# Mutations in a minibinder directed at the chaperone Skp

The target was the chaperone protein Skp from Erwinia billingiae.

Target sequence: MKSGSLLLLLTALTGGLLLSGCNDKGNEKVTMRFVNMDKVLQETGFAAQQASHLQAVRESLMAGEAKASESYAGMDEEKRQKASLADRQLLAVQWQAEKQAAHQRVTGMVKQASDSWMKEHGVSAIMPLSSAVAVSPEADVTEAIVASLKGKTVSFGTVPEITLKQDEKSKS

Starting binder sequence: MSEDEIVRILVEAAIAMRDEDEDEDDDDDDDEVLDELIPALEEILKHSPLAGYFPDLYEALKRRRRRRRQ

Predicted starting complex, target first:
């Protein structure tokens, strides 16, 4: 009877799926998790480290501005106005660059930790929590990312030193 | 292009040069931006008594513009 052969086929397929279910390889899904970036930066202490570095940067830029102001005293009015405007523009650009670079350093560390977490847990993406209307507690990986970064320090590079052009030429 | 955009791009270039990151493949497809940015930075540097990394940034931007012409 051909019906017995068909029943064995169906039984073998069902049993085979159950016995081989180690990886769930038949139904891969795109999975997403969510992270509260602000909470990560606060709880790891990275926001505090960034603020400390930027305070040092700001103090250095203020010292550079003071040096430039001393050099204005030897200039006529027109030259002084042009020099003062140029220095304010340069210092503003540098301040924005330093703020943005420091922020990229802290978010880069969080991204690296998030990439490692996704690889370890087989997750397709980690999204900012702010992009979602609602997130279940199981999809929120903020505390896991904080834990993976605990105790780490961020490297921001050196604080810039601002000098006068005339001083640099005399220091060959 | 606006002055705000010039400042923003100067900031991006300064960050890239400061971090010693090689300019990966997004390296300088903004040729028209460079044609505006370089004269603006040159004018600022002409009047400023400060040394910083901006003269190095200026030279790096000029090298980037020459590179793209080849």
């Amino acid at each position: 009877m051909k019906s017995g052969s068909l029943l064995l086929l169906l039984t073998a397929l069902t049993g085979g799926l159950l016995l081989s279910g180690c990886n769930d390889k038949g139904n891969e899904k795109v999975t997403m998790r969510f992270v509260n970036m602000d909470k990560v930066l606060q709880e790891t202490g990275f926001a505090a480290q960034q603020a400390s570095h930027l305070q040092a940067v700001r103090e250095s830029l203020m010292a550079g501005e003071a040096k430039a102001s001393e050099s204005y005293a030897g200039m006529d009015e027109e030259k002084r106005q042009k020099a003062s405007l140029a220095d304010r523009q340069l210092l503003a650009v540098q301040w924005q660059a330093e703020k943005q670079a420091a922020h990229q350093r802290v978010t880069g560390m969080v991204k690296q930790a998030s990439d490692s977490w996704m690889k370890e847990h087989g997750v397709s993406a980690i999204m900012p929590l702010s992009s979602a209307v609602a997130v279940s507690p199981e999809a929120d990986v903020t505390e896991a990312i904080v834990a993976s970064l605990k105790g780490k320090t961020v490297s921001f590079g050196t604080v810039p030193e601002i000098t006068l052009k005339q001083d640099e030429k005399s220091k060959s | 292009m606006s002055e705000d955009e010039i400042v923003r791009i100067l900031v991006e270039a300064a960050i890239a040069m400061r971090d010693e990151d090689e300019d990966e493949d997004d390296d300088d497809d903004d040729d028209e931006v460079l044609d505006e940015l370089i004269p603006a930075l040159e004018e600022i540097l002409k009047h400023s008594p400060l040394a910083g990394y901006f003269p190095d940034l200026y030279e790096a931007l000029k090298r980037r513009r020459r590179r793209r012409r080849q």

All structures and changes in binding described here were computed, and none was measured.

## Round 1

Two binder mutations, V to A at position 11 and Y to P at position 53, were flagged as probably tighter than the starting design. In helix 1, A11 kept valine's contacts with target V93 and Q96 and added A97, perhaps because a smaller side chain let the helices nestle together. In helix 3, P53 only grazed target Q94, against which tyrosine had rested. Neither mutation could be credited alone, and both entered the new parent.

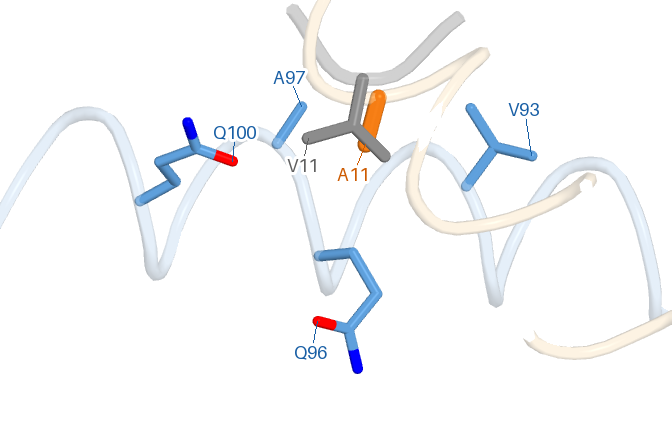
V to A at binder position 11 (old side chain gray, new orange), with target V93, Q96, A97 and Q100 in blue. Throughout, dashed lines are the polar contacts of just the one model drawn; the text follows the consensus of the predictions, so the two can differ.

## Round 2

Changing P to G at position 49 and F to L at position 54 likely made the binder neither tighter nor looser than the parent, which was retained. In the binder's loop, G49 preserved the backbone hydrogen bond with target K165 and formed another to D87. In helix 3, L54 covered target L90 and V93 as phenylalanine had, suggesting that another sizeable hydrophobic residue could serve.

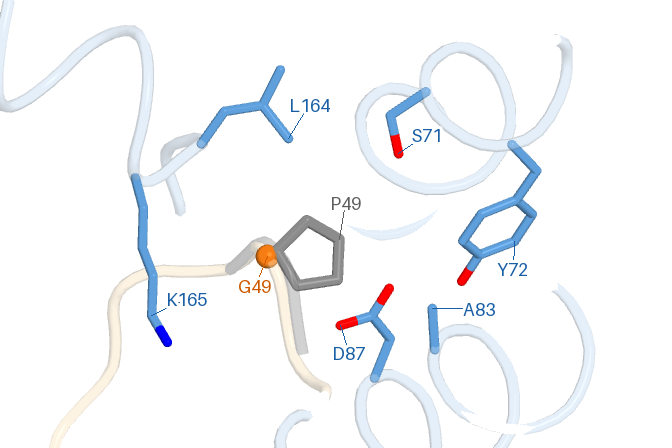
P to G at binder position 49, with target residues including D87 and K165.

## Round 3

L to I at loop position 50, compared with the parent, produced equivalent predicted binding. Both isomers lay against target A68, D87, L90, L91 and I162, so this largely hydrophobic pocket seemed to accept either branching pattern. The parent kept leucine.

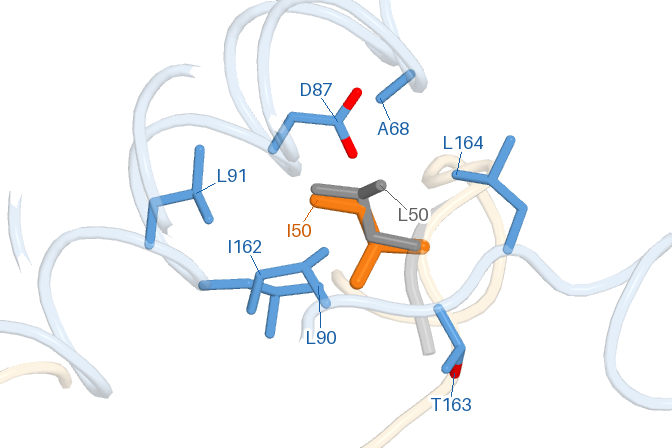
L to I at binder position 50, among target residues including A68, L90, L91 and I162.

## Round 4

D to N at position 19 was flagged as probably tighter than the parent. This helix 1 aspartate had no steady contact with the target, and asparagine merely brushed target Q104. Removing a negative charge from a very acidic stretch of the binder may have helped, but the contacts did little to explain the gain. N19 was carried forward.

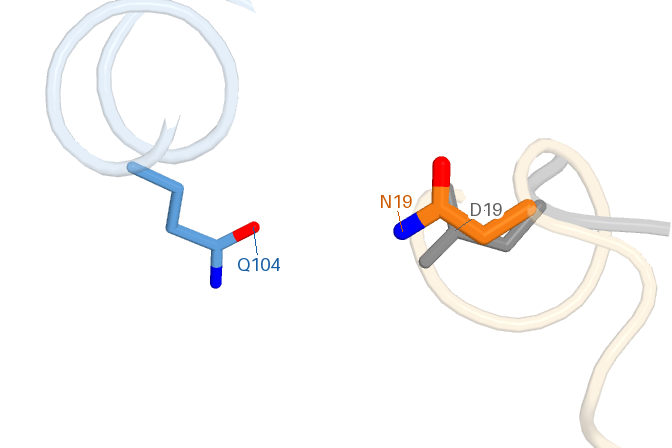
D to N at binder position 19, with target Q104.

## Round 5

A to K at position 11, together with F to V at position 54, likely made the binder much looser than the parent. K11 lost alanine's contacts with target Q96 and A97. V54 kept target L90 but traded V93 for Q94, to which its backbone formed a hydrogen bond. The binder moved on the target, and its V7 and I15 also lost contacts. A long, charged residue at a close approach or a smaller hydrophobic one at position 54 could have been responsible. Both were discarded.

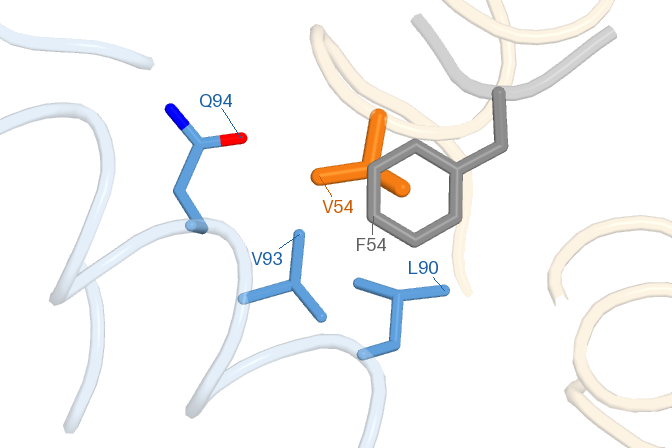
F to V at binder position 54, with target L90, V93 and Q94.

## Round 6

L to Q at position 10 in helix 1 produced far looser predicted binding than the parent and was dropped. Glutamine still met target V93 and also reached Q96, but the binder settled differently, with its V7 leaving target A92 and V93. A polar amide was presumably a poor substitute for leucine against the hydrophobic V93.

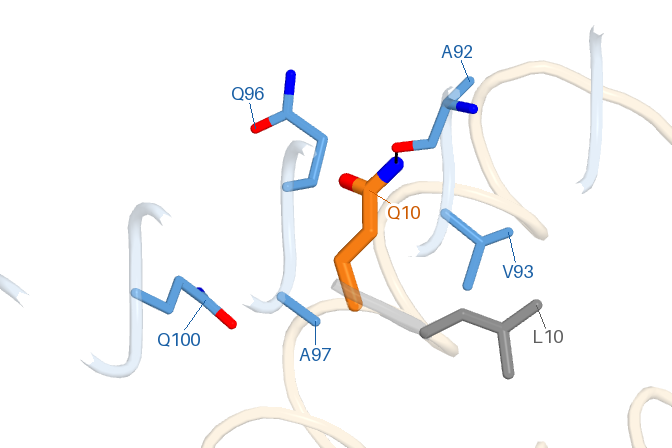
L to Q at binder position 10, with the old binder laid onto the new pose and target residues including V93 and Q96.

## Round 7

A to L at position 11 was flagged as probably much looser than the parent, so alanine stayed. Leucine still touched target Q96 and A97, but binder V7 and L10 both lost target V93. Binder R18 gained contacts, although it also came near the like charge of target R105. The extra bulk seemed to pry helix 1 away, a reading consistent with the earlier variants containing alanine and lysine.

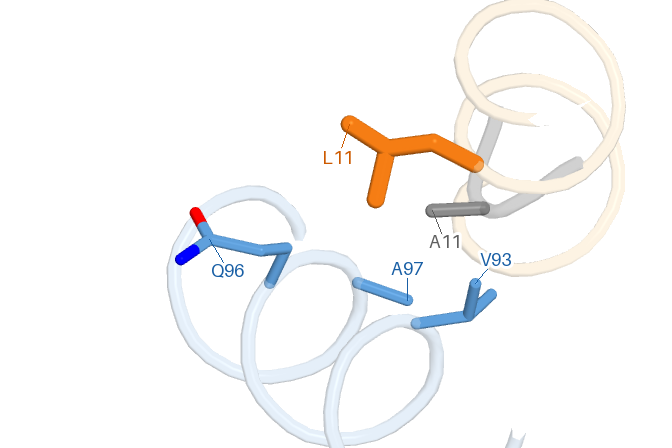
A to L at binder position 11, with target V93, Q96 and A97.

## Round 8

H to W at position 47 in helix 2 likely left the binder neither tighter nor looser than the parent. Histidine had leaned against target K82, and tryptophan reached K79 as well. Contact with these flexible lysines apparently added little, and the mutation was not kept.

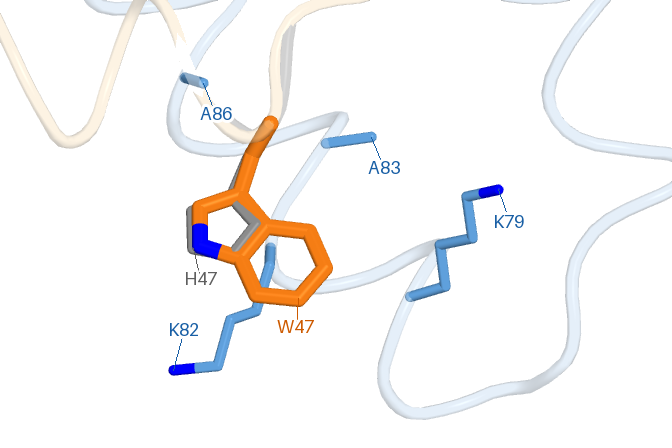
H to W at binder position 47, with target residues including K79 and K82.

## Round 9

F to S at position 54, compared with the parent, produced far looser predicted binding. Serine retained target L90 but no longer reached V93. A small, polar side chain probably left exposed the hydrophobic patch that phenylalanine or leucine could cover. F54 remained.

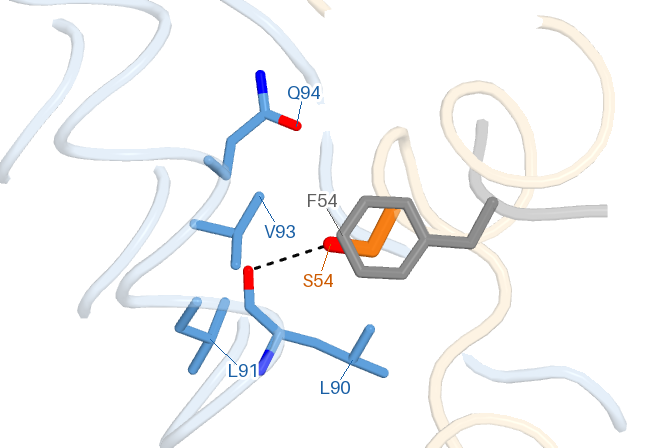
F to S at binder position 54, with target L90, L91, V93 and Q94.

## Round 10

I to V at position 44 in helix 2 was flagged as probably looser than the parent and was set aside. Valine kept target L90 but exchanged Q89 for A86, while binder F54 lost target V93. Removing a single carbon may have slackened the packing around L90.

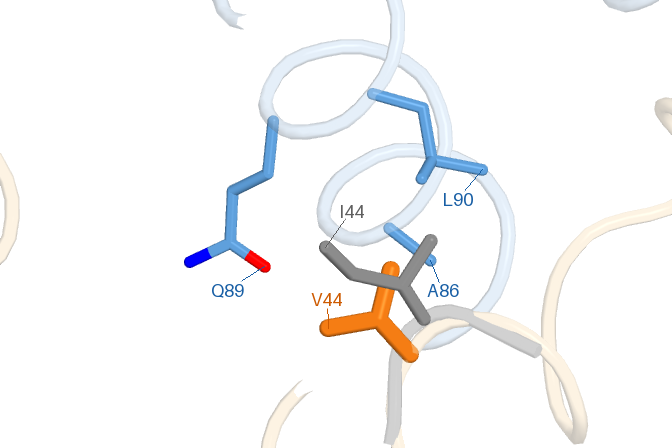
I to V at binder position 44, with target A86, Q89 and L90.

## Round 11

F to N at position 54 likely made the binder looser than the parent, which again stood. Asparagine lost target L90 and only skimmed V93, supporting the inference that this patch needed a hydrophobic partner. The contacts did not explain why the predicted penalty was milder than with serine.

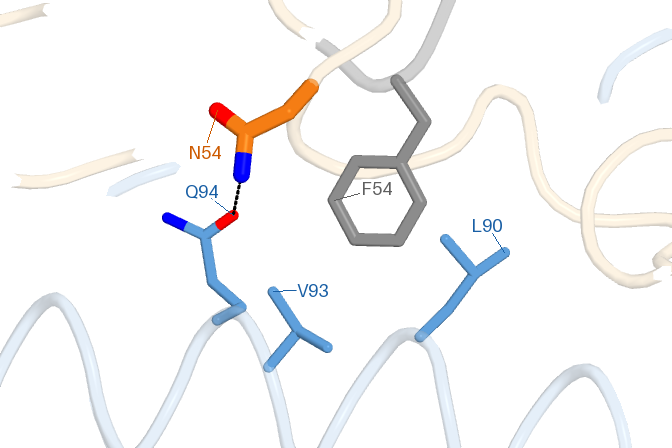
F to N at binder position 54, with target L90, V93 and Q94.

## Round 12

L to M at position 10 and R to N at position 18, both in helix 1, produced looser predicted binding than the parent. Methionine preserved the contact with target V93, whereas the shorter, neutral N18 gave up the salt bridge to target E98 and found no lasting replacement. That loss was a plausible cause, but the mutations were not tested separately. Neither was kept.

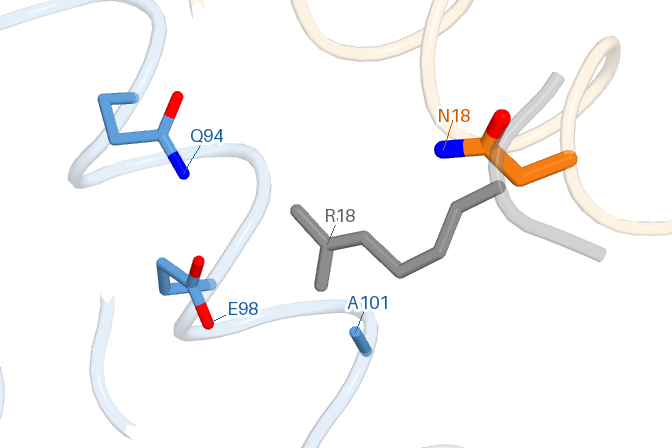
R to N at binder position 18, with target Q94, E98 and A101.

## Round 13

I to A at position 15 was flagged as probably tighter than the parent. Alanine maintained the contacts with target A97 and Q100 and added A101. Binder R18 also came to lie against target E98 and A101 and formed a hydrogen bond to the backbone of F156. As at position 11, a small side chain appeared to let helix 1 sit closer to the target helix. This variant became the parent.

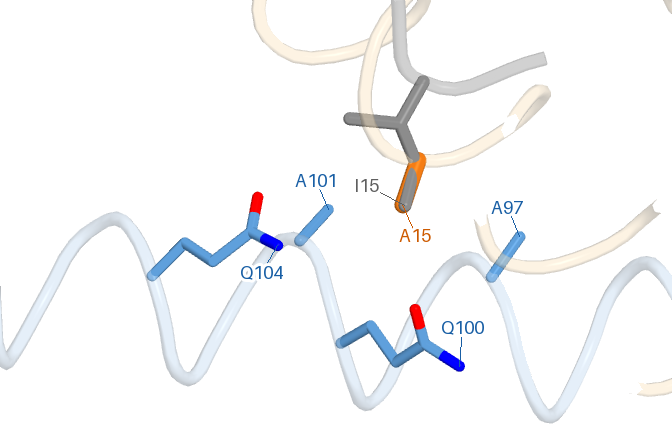
I to A at binder position 15, with target A97, Q100, A101 and Q104.

## Round 14

H to A at position 47, combined with P to R at position 49, likely made the binder neither tighter nor looser than the parent. A47 still touched target K82. R49 kept the backbone bond with target K165, reached Y72 and M75, and added hydrogen bonds to S71 and D87 and a salt bridge to E168. Meanwhile, binder L50 lost target L90 and binder A51 lost E168, possibly offsetting those additions. The parent was unchanged.

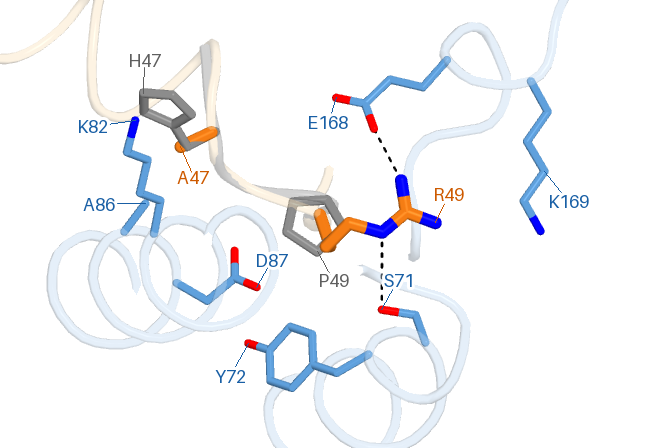
P to R at binder position 49 and H to A at position 47, with target residues including S71, Y72, K82 and E168.

## Round 15

N to T at position 19 produced looser predicted binding than the parent and was not adopted. With A15 in place, N19 lay against target A101 and R105 and formed hydrogen bonds to Q104, R105 and the backbone of A101. Threonine kept only a packing contact with A101. The neutral amide, able both to donate and to accept hydrogen bonds, seemed to fit better than either the shorter threonine or the original aspartate.

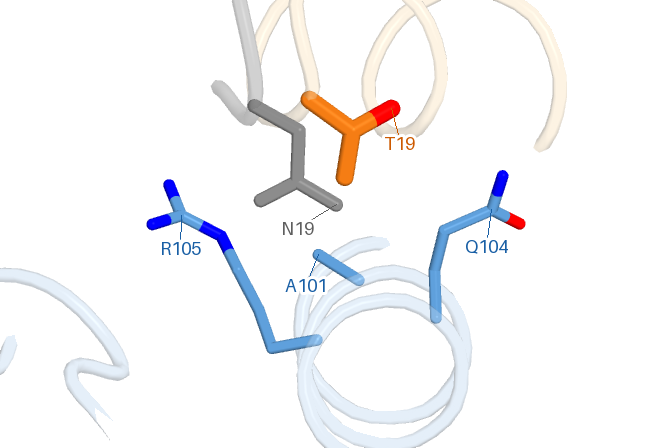
N to T at binder position 19, with target A101, Q104 and R105.

## Round 16

P to R at position 49, made alone, was flagged as probably indistinguishable from the parent, so proline stayed. Arginine lay along target Y72, M75 and A83, and its backbone bonded to D87 and K165, but the salt bridge to E168 did not recur. Proline, glycine and arginine all preserved the K165 bond, suggesting that the backbone mattered more here than the side chain.

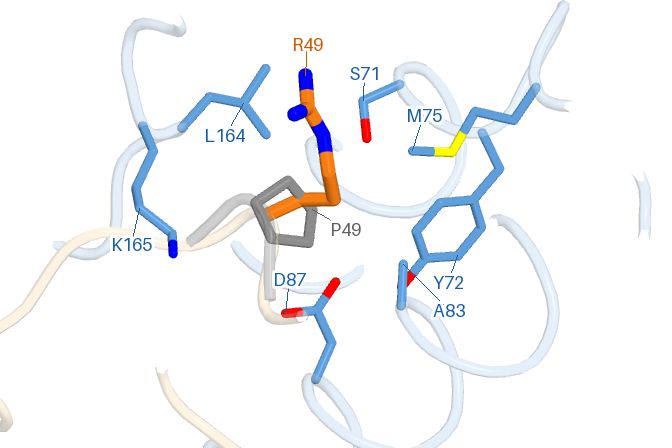
P to R at binder position 49, with target residues including Y72, M75, D87 and K165.

## The final design and the preferences of the target

The best design came from round 13 and carried A11, A15, N19 and P53. It was predicted to bind far more tightly than the starting design, with a confidently modelled interface.

Final binder sequence: MSEDEIVRILAEAAAAMRNEDEDEDDDDDDDEVLDELIPALEEILKHSPLAGPFPDLYEALKRRRRRRRQ

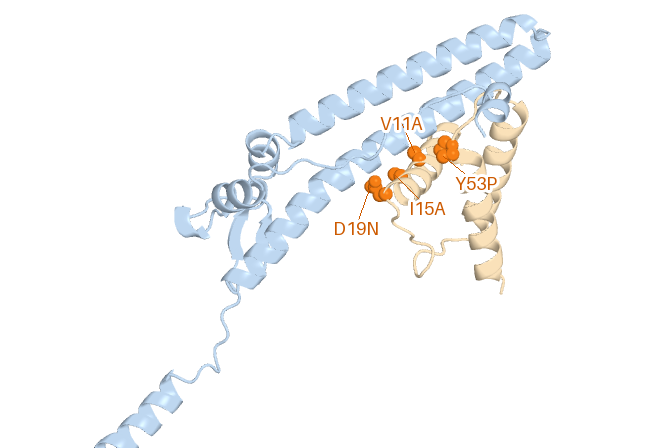
The final complex, with the target pale blue, the binder pale orange and side chains that differ from the start as orange spheres.

The predictions favored hydrophobic cover for target L90 and V93, supplied by leucine at binder position 10, isoleucine at 44 and phenylalanine, or perhaps leucine, at 54. The neighboring pocket accepted leucine or isoleucine at binder position 50. Where helix 1 passed target A97 and A101, alanine was preferred at positions 11 and 15. Further along, the models favored asparagine at binder position 19, facing target Q104 and R105, and probably arginine at 18, facing target E98.

The binder's loop was held by backbone hydrogen bonds to target T163 and K165 and by a bond from binder S48 to target D87, although their importance was never tested directly. Binder positions 47 and 49 tolerated varied side chains without predicted gain, and the contribution of P53 was never isolated. The changes to avoid, according to the predictions, were added bulk at binder positions 11 and 15, polar residues at 10 and 54, a shorter side chain at 44, and aspartate or threonine at 19.